# Redesigning a minibinder against a Paenibacillus protein

The target was an integron-associated effector binding protein domain-containing protein from Paenibacillus.

Target sequence: MSVGDDDQINQLRGGIKVDYLSEVTIVSLGAMKVVSGVRASDNPEDEVISFVTEWAKRAGIRTDARQFGFDVPVSDEDQEKGLRGYEYWVVVEEGPSFLESGLEYKHVGDCKYAILRITEPMVDPFERIPLGWKKLAGWVNSRGYKTSCDQDRFWLEEKLEIDGSVYMDLYFPIE

Starting minibinder: QDILEEFLKRMKNMGPKRARRAFPFFLRRIFRARDEAEEEDEEEEDFDELFDEAFEAYMEFVRR

Here is the predicted structure of the unmutated complex.
Amino acid sequence: MSVGDDDQINQLRGGIKVDYLSEVTIVSLGAMKVVSGVRASDNPEDEVISFVTEWAKRAGIRTDARQFGFDVPVSDEDQEKGLRGYEYWVVVEEGPSFLESGLEYKHVGDCKYAILRITEPMVDPFERIPLGWKKLAGWVNSRGYKTSCDQDRFWLEEKLEIDGSVYMDLYFPIE
Amino acid sequence: QDILEEFLKRMKNMGPKRARRAFPFFLRRIFRARDEAEEEDEEEEDFDELFDEAFEAYMEFVRR
């Protein structure tokens, strides 16, 4: 039992250790202004990401503007049909001069998050993304943090591309 | 109610492809239940075990 104590201790405390998941850290995000879109469908992520980012392009939003996505509830009827909801944000520096139907301009307050980075999430997204959330959620639970902020929109996913590699940062609100 | 049974029913309705992102939705329900129990000063179930059960159920379903 002494051999591999670090791995055993990490597993007992919910510390999953795989090469594509980072350790958990804490960051604060300041208040943000966002343009938001929502979709409820069979494949809401791709649909809403395209919808919002095509608007952002036409609106001249910087290509390096931060963007976040997260699951949202759907109606009971849509859930029985197996549909999912997803909301997507593009951060803007000021109120937009125009919006298309289905987009909303809103302010998001500051919030503290526990975060975890997934390396190359799309290599095996059915495993890597859920395992990332499991590790992050387990860490938050083991530390006794209450969930904070608005639960409907603050379990955030930020997809990033850095030097040709794809990452996804997971944000769990803690205060 | 039985949070895990509800989750399994919802995954079945979705099918494996659509269910790939259902896990965070289930976690949100678990954390709400934890916070509600703590606010009412009730004994809490072992949420770490519930996380593991939910993940195992999810992986079994998606791998089919």
């Amino acid at each position: 039992m002494s051999v591999g104590d670090d791995d055993q201790i990490n597993q007992l405390r919910g510390g999953i250790k795989v090469d594509y998941l980072s350790e958990v850290t804490i960051v604060s995000l300041g208040a943000m202004k966002v343009v938001s879109g929502v979709r409820a469908s069979d494949n809401p992520e791709d649909e809403v990401i395209s919808f919002v980012t095509e608007w952002a392009k036409r609106a001249g939003i910087r290509t390096d503007a931060r963007q976040f996505g997260f699951d949202v509830p759907v109606s009971d009827e849509d859930q029985e049909k197996g549909l999912r909801g997803y909301e997507y944000w593009v951060v803007v520096e000021e109120g937009p001069s125009f919006l298309e139907s289905g987009l909303e301009y809103k302010h998001v307050g500051d919030c503290k998050y526990a975060i975890l980075r997934i390396t190359e999430p799309m290599v095996d997204p059915f495993e890597r993304i859920p395992l990332g959330w499991k590790k992050l959620a387990g860490w938050v639970n083991s530390r006794g943090y209450k969930t904070s902020c608005d639960q409907d929109r603050f379990w955030l996913e930020e997809k990033l591309e850095i030097d040709g590699s794809v990452y996804m940062d997971l944000y769990f609100p803690i205060e | 109610q039985d949070i895990l049974e509800e989750f399994l029913k919802r995954m079945k309705n979705m099918g494996p492809k659509r269910a790939r992102r259902a896990f965070p939705f289930f976690l949100r329900r678990i954390f709400r239940a934890r916070d509600e129990a703590e606010e009412e000063d009730e004994e809490e179930e072992d949420f770490d075990e519930l996380f593991d059960e939910a993940f195992e159920a999810y992986m079994e379903f998606v791998r089919r």

Every structure and binding outcome described here came from computational prediction, and none was measured.

## Round 1: Pro24→Arg

Pro24→Arg, in the binder's second helix, was predicted to improve binding over the starting design. Proline had rested against the target's Trp133. Arginine kept that contact and added salt bridges to the target's Asp71 and Glu157, suggesting that a long, positive side chain suits this spot, where acidic groups lie beside an aromatic ring. Removing a proline may also have steadied the helix. This variant became the template, the best design so far and the base for further substitutions.

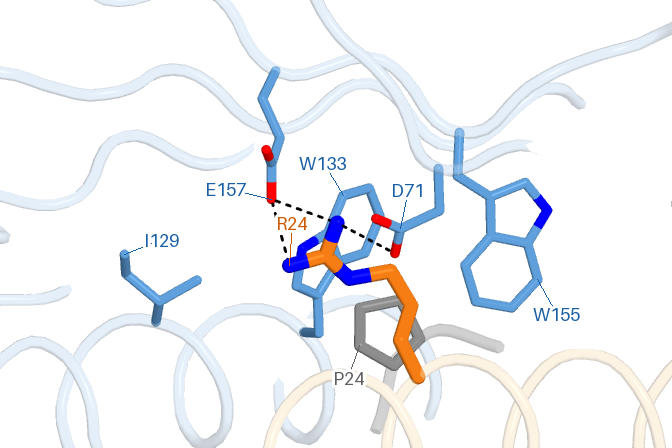
Pro24→Arg, with the old side chain in gray, the new one in orange, and target residues including Asp71, Trp133 and Glu157 in blue. Each close-up shows one of several predicted models, with close polar atoms joined by dashes; the discussion ignores those that don't recur across predictions.

## Round 2: Arg21→Gln/Phe31→Tyr/Phe51→Val/Tyr58→Glu

The combination Arg21→Gln/Phe31→Tyr/Phe51→Val/Tyr58→Glu was computed to be unfavorable, and the template stayed. In the second helix, Gln21 gave up salt bridges to the target's Glu45 and Asp71, while Tyr31 lost phenylalanine's contacts with target Ala137 and Trp155. In the third, Val51 no longer reached the target's Ala137 and Gly138, and Glu58 let go of its Phe126. Thinner nonpolar packing is a plausible cause, though no single substitution can be blamed.

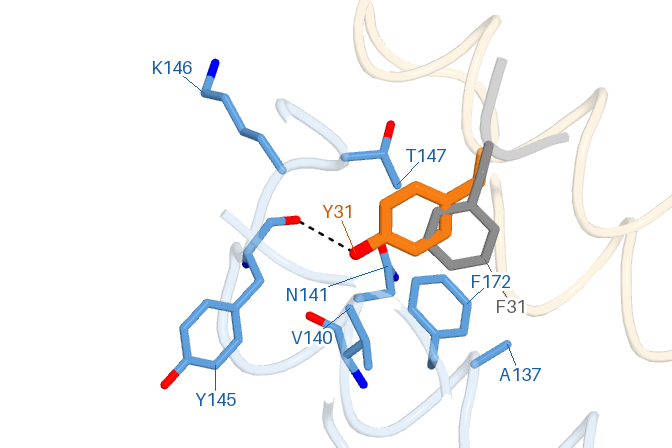
Phe31→Tyr among target residues including Ala137, Val140, Asn141 and Phe172.

## Round 3: Arg63→Asn

Near the end of the third helix, Arg63→Asn was predicted to diminish binding and was dropped. Neither side chain made a lasting contact with the target. Elsewhere, binder Arg20 lost its hydrogen bond to the backbone of target Pro125, and binder Arg18 settled against target Asp42. These small shifts do not clearly explain the result.

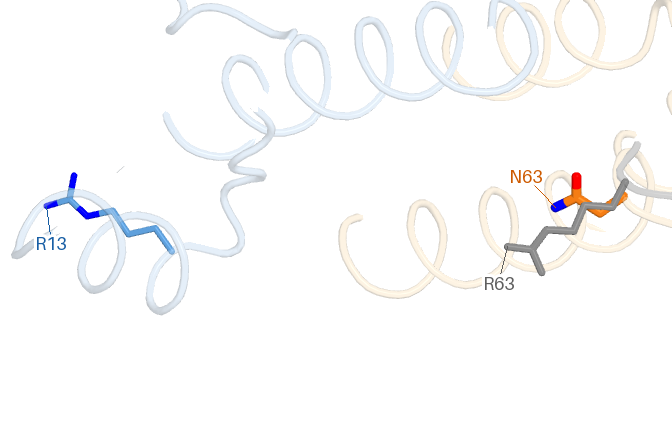
Arg63→Asn, shown with the target's Arg13.

## Round 4: Tyr58→His

Tyr58→His was predicted to impair binding severely. In the template, this third-helix tyrosine lay against the target's Phe126 and Pro130 and hydrogen-bonded to the Phe126 backbone. With histidine, the binder could not be placed reliably on the target, so there were no new contacts to read. The smaller, more polar ring may be unable to supply both the reach and the packing. Tyrosine stayed.

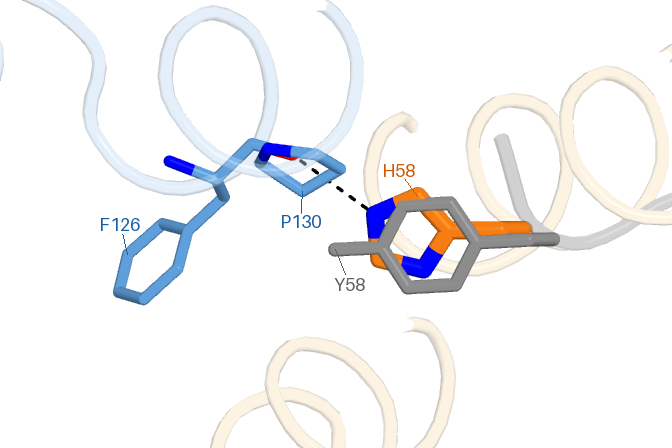
Tyr58→His with the target's Phe126 and Pro130.

## Round 5: Phe23→Met

In the second helix, Phe23→Met was computed to be strongly unfavorable. Phenylalanine had pressed against the target's Pro130 and Lys134, whereas methionine only grazed Pro130. Both side chains are hydrophobic, so shape probably mattered: a broad, rigid ring can cover a proline and the carbon stretch of a lysine in a way a thin, flexible chain may not. The template kept Phe23.

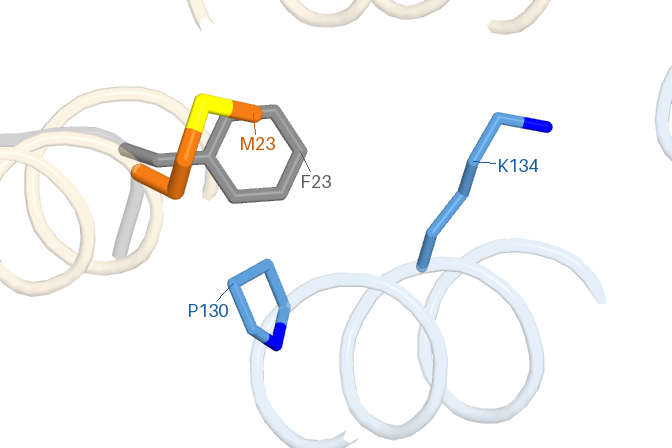
Phe23→Met beside the target's Pro130 and Lys134.

## Round 6: Tyr58→Lys

Tyr58→Lys was predicted to diminish binding sharply and was discarded. Lysine preserved both the hydrogen bond to the backbone of target Phe126 and the contact with target Pro130, but it lost the packing against Phe126. A few contacts elsewhere also slipped, including that of binder Phe51 with target Ala137. The hydrogen bond alone was apparently not enough, and together with the histidine result this points to a role for tyrosine's large ring.

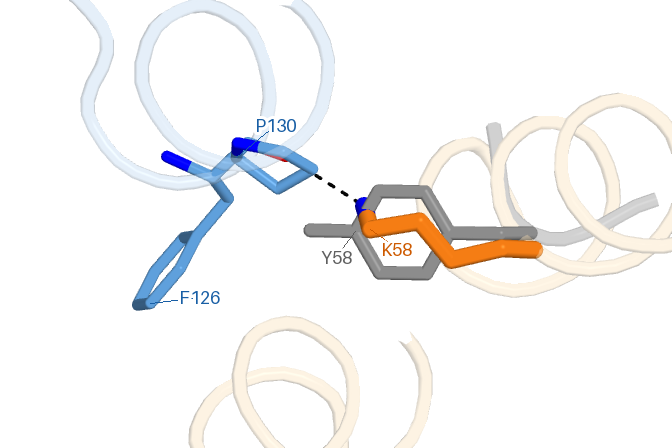
Tyr58→Lys with the target's Phe126 and Pro130.

## Round 7: Arg10→Lys/Arg20→Tyr/Phe25→Tyr/Glu39→Leu

Together, Arg10→Lys/Arg20→Tyr/Phe25→Tyr/Glu39→Leu were predicted to impair binding, and none was kept. The clearest change came in the second helix, where Tyr20 traded arginine's hydrogen bond to the target's Pro125 backbone for one to Glu157 and nestled against target Phe126, Ile129 and Pro130. Binder positions 10 and 25 only brushed the target before and after, and position 39 stayed clear of it. Meanwhile, binder Arg24 lost its packing against target Asp71. Such losses may have outweighed the gains, but the substitutions' effects cannot be separated.

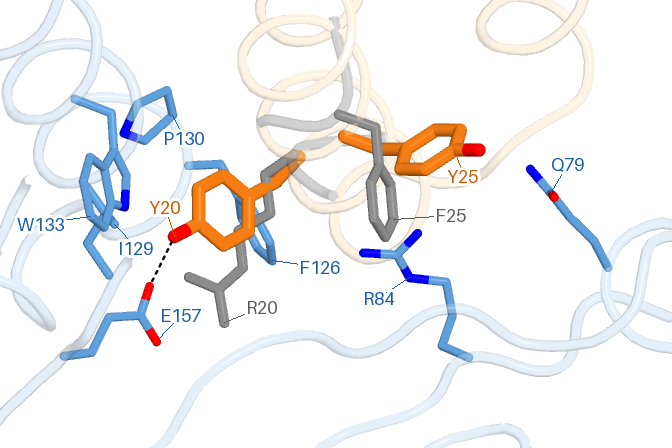
Arg20→Tyr/Phe25→Tyr with target residues including Gln79, Phe126, Ile129 and Glu157.

## Round 8: Arg20→Phe

On its own, Arg20→Phe was computed to be unfavorable. Like tyrosine, phenylalanine lay against the target's Phe126, Ile129 and Pro130 and gave up the hydrogen bond to Pro125. Binder Arg24 again lost its packing against target Asp71, and binder Phe23 came away from target Lys134. A ring here may gain its contacts at the expense of its neighbors. Arg20 remained in the template.

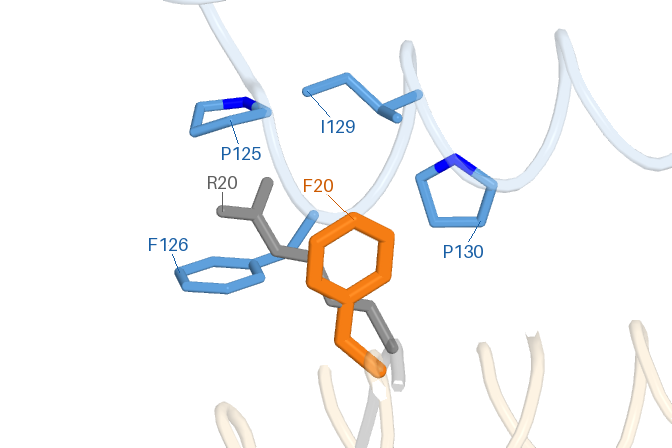
Arg20→Phe with the target's Pro125, Phe126, Ile129 and Pro130.

## Round 9: Phe55→Lys

The third-helix substitution Phe55→Lys was predicted to impair binding greatly and was not adopted. Phenylalanine had covered the target's Pro130, Leu131 and Lys134, and the lysine variant yielded no dependable bound arrangement. A likely reason is that it removed a ring from a largely nonpolar patch while bringing a positive charge close to the target's own lysine.

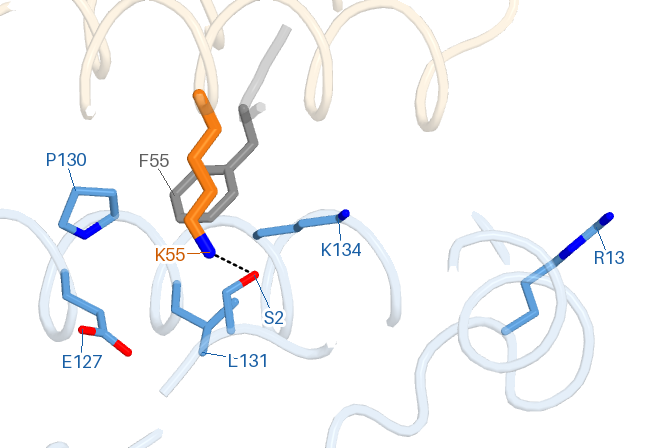
Phe55→Lys with target residues including Pro130, Leu131 and Lys134.

## Round 10: Glu44→Val

Glu44→Val, in the loop between the second and third helices, was predicted to boost binding substantially. Neither residue made a steady contact with the target, so direct interactions do not explain the gain. Farther away, binder Pro16 and Lys17 came to rest against target Phe126 and Arg84, respectively, while binder Arg18 and Arg21 lost salt bridges to target Asp42 and Asp71. Removing a charge from a very acidic stretch might have altered how the helices sat. Val44 joined Arg24 in the template.

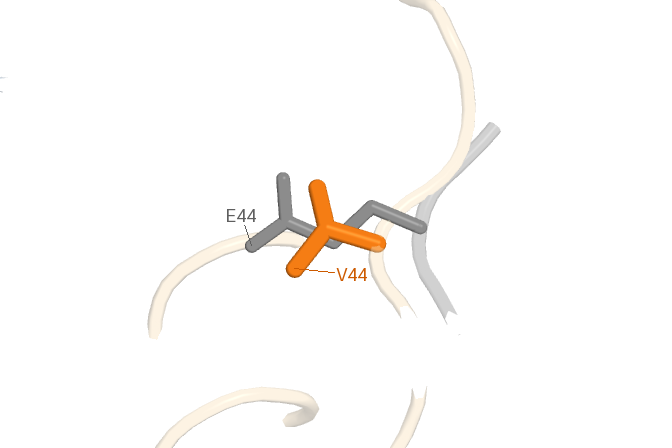
Glu44→Val, with no target residue near enough to be drawn.

## Round 11: Leu27→Lys/Arg34→Glu/Phe47→Leu/Asp48→Pro

Leu27→Lys/Arg34→Glu/Phe47→Leu/Asp48→Pro was computed to be highly unfavorable, leaving the template unchanged. Binder Leu27 had sat among the target's Trp133, Ala137 and Trp155, and Arg34 had hydrogen-bonded to target Asn141 and the Tyr145 backbone. Binder Phe47 and Asp48 had only skimmed the surface. No trustworthy complex emerged for the variant. A charge among tryptophans, the loss of a hydrogen-bond donor or a proline in the third helix could each have contributed.

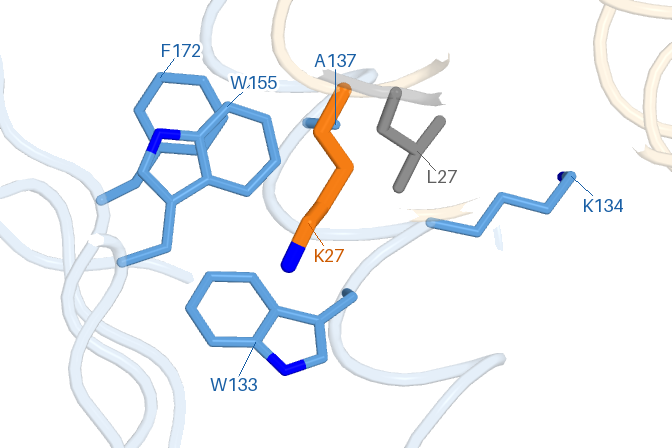
Leu27→Lys, with the variant laid onto the earlier design's pose near the target's Trp133, Ala137 and Trp155.

## Round 12: Arg18→Asn/Arg24→Asn/Phe25→Leu/Arg34→Gln

The second-helix set Arg18→Asn/Arg24→Asn/Phe25→Leu/Arg34→Gln was predicted to diminish binding and was set aside. Asn24 still touched the target's Trp133 but could not form the salt bridges to Asp71 and Glu157. Leu25 lost the contacts that phenylalanine by then made with target Asp71, Val72 and Pro73, and Gln34 lost arginine's hydrogen bonds. Asn18 gained a hydrogen bond to the target's Gly82 backbone, but as a group the smaller, neutral side chains seem to have surrendered too much.

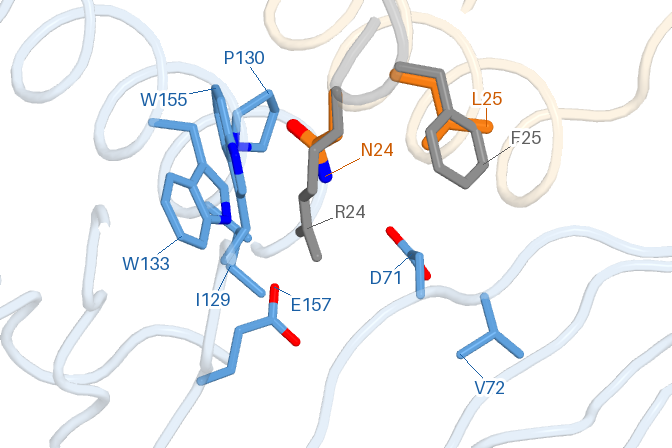
Arg24→Asn/Phe25→Leu with target residues including Asp71, Val72, Trp133 and Glu157.

## Round 13: Arg18→Met/Arg21→Thr/Arg28→Lys/Phe47→Tyr

Arg18→Met/Arg21→Thr/Arg28→Lys/Phe47→Tyr was predicted to improve binding, and all four entered the template. Met18 kept arginine's contacts with the target's Gly82 and Arg84 and extended them to Gln79 and Leu83. Tyr47 leaned on target Asn141, which phenylalanine had hardly reached. Thr21 retained only the contact with target Asp71, and Lys28 only that with target Trp155. Closer packing and less positive charge near the target's Arg84 may have helped, although the credit belongs to the set as a whole.

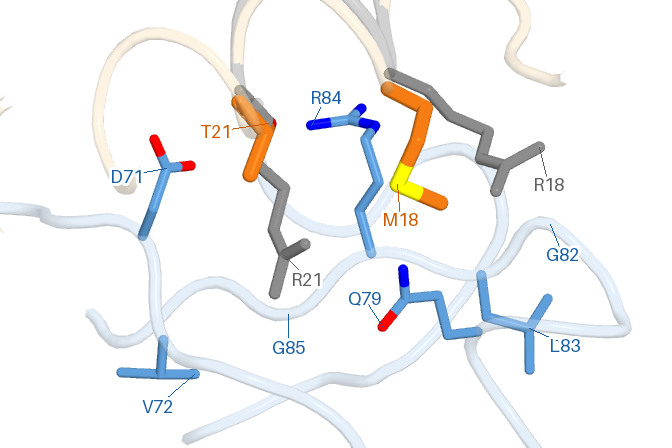
Arg18→Met/Arg21→Thr with target residues including Asp71, Gln79, Leu83 and Arg84.

## Round 14: Phe55→Tyr

Phe55→Tyr was predicted to leave binding essentially unchanged. Tyrosine covered the same target residues, Pro130, Leu131 and Lys134, and added a hydrogen bond to the backbone of target Glu127. Set beside the lysine result, this suggests that the ring does the work, with the new bond perhaps only repaying the cost of taking a hydroxyl out of water. The template retained phenylalanine.

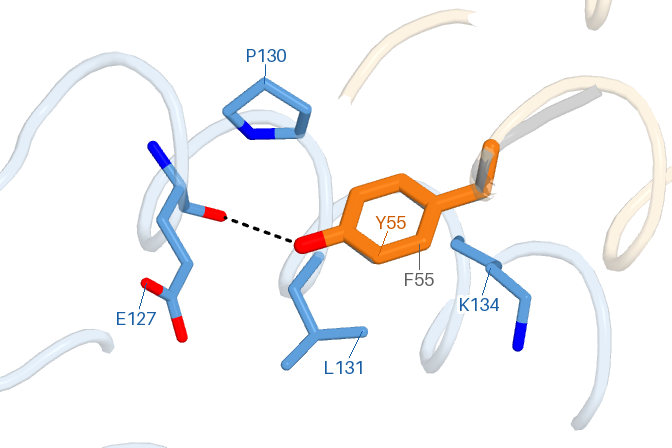
Phe55→Tyr with the target's Glu127, Pro130, Leu131 and Lys134.

## Round 15: Met18→Ala/Phe25→Ala/Asp48→Asn/Tyr58→Thr

Met18→Ala/Phe25→Ala/Asp48→Asn/Tyr58→Thr was computed to be unfavorable and was not carried forward. Of methionine's contacts, Ala18 kept only a faint touch on the target's Arg84, while binder Ala25 and Thr58 had no stable partners. Asn48 gained hydrogen bonds to the target's Asn141 and Ser142. The new polar contacts apparently could not make up for shrinking three large packing side chains.

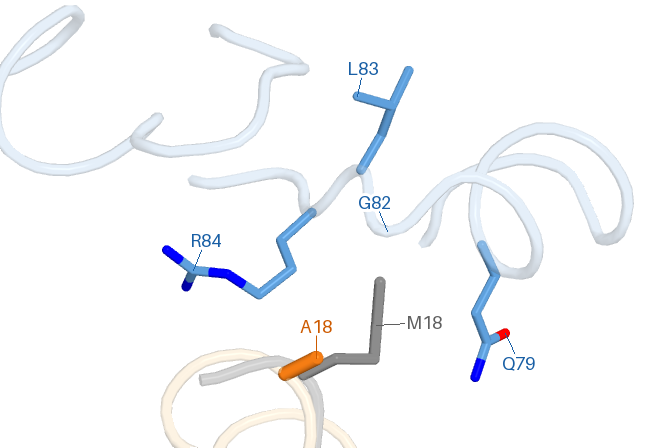
Met18→Ala with the target's Gln79, Gly82, Leu83 and Arg84.

## Round 16: Met18→Ile/Lys28→Tyr/Phe31→Asn/Asp48→His

Made together, Met18→Ile/Lys28→Tyr/Phe31→Asn/Asp48→His were predicted to impair binding, so the template stood. Binder Phe31 had filled a site lined by the target's Ala137, Val140, Asn141, Thr147, Trp155 and Phe172. Asn31 hydrogen-bonded to Asn141 and the Ala137 backbone there, but kept close packing only with Phe172. Ile18 lost target Leu83, Tyr28 stayed against target Trp155, and His48 met target Gly138. Underfilling a mostly hydrophobic site is a reasonable explanation, though Asn31 was never tested alone.

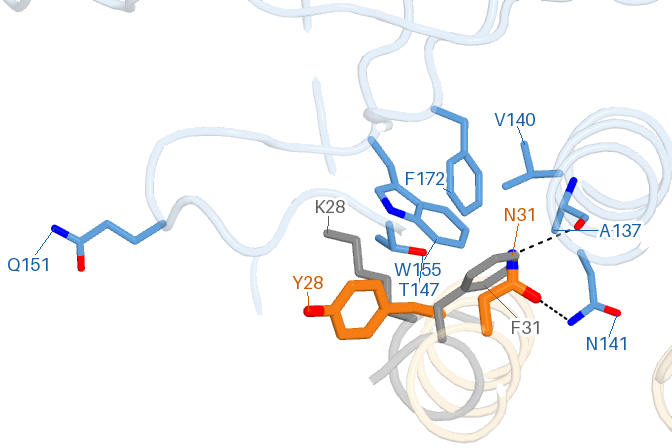
Lys28→Tyr/Phe31→Asn with target residues including Ala137, Asn141, Trp155 and Phe172.

## The final design

The best design was the template from round 13, carrying Arg18→Met/Arg21→Thr/Pro24→Arg/Arg28→Lys/Glu44→Val/Phe47→Tyr. It was predicted to bind far better than the starting design, with a confidently modelled interface.

Final sequence: QDILEEFLKRMKNMGPKMARTAFRFFLKRIFRARDEAEEEDEEVEDYDELFDEAFEAYMEFVRR

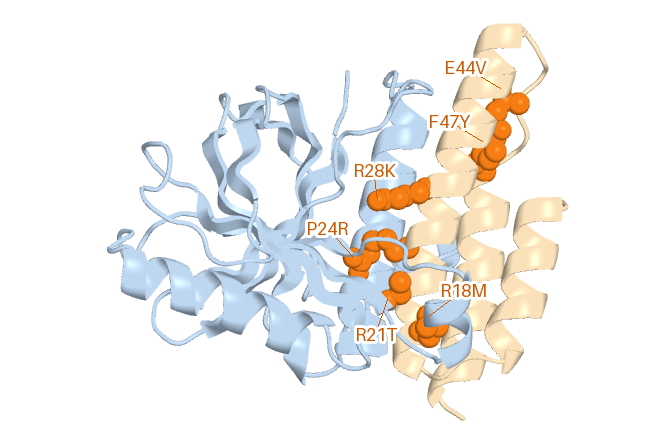
The final complex, with the target in pale blue, the binder in pale orange and the side chains that differ from the start as orange spheres.

## What this target wants from a binder

The predictions favored a broad nonpolar face on the binder's second and third helices. Single substitutions made the clearest case for aromatic rings around the target's Pro130: Phe23, Tyr58, and either phenylalanine or tyrosine at 55. Grouped substitutions suggested, less directly, keeping Leu27 and Phe31 near the target's Trp155, Phe25 against its Val72 and Pro73, and Met18 along the stretch from its Gln79 to Arg84.

Among polar residues, the predictions favored arginine at binder position 24, bridging the target's Asp71 and Glu157, and arginine over a ring at 20. Binder Arg34 may also contribute through its hydrogen bonds. Valine at loop position 44 brought the largest predicted gain without a steady target contact, so positions outside the interface deserve attention too.

The predictions disfavored putting charges on the nonpolar face or shrinking its large side chains, and added hydrogen bonds did not rescue designs that gave up that packing.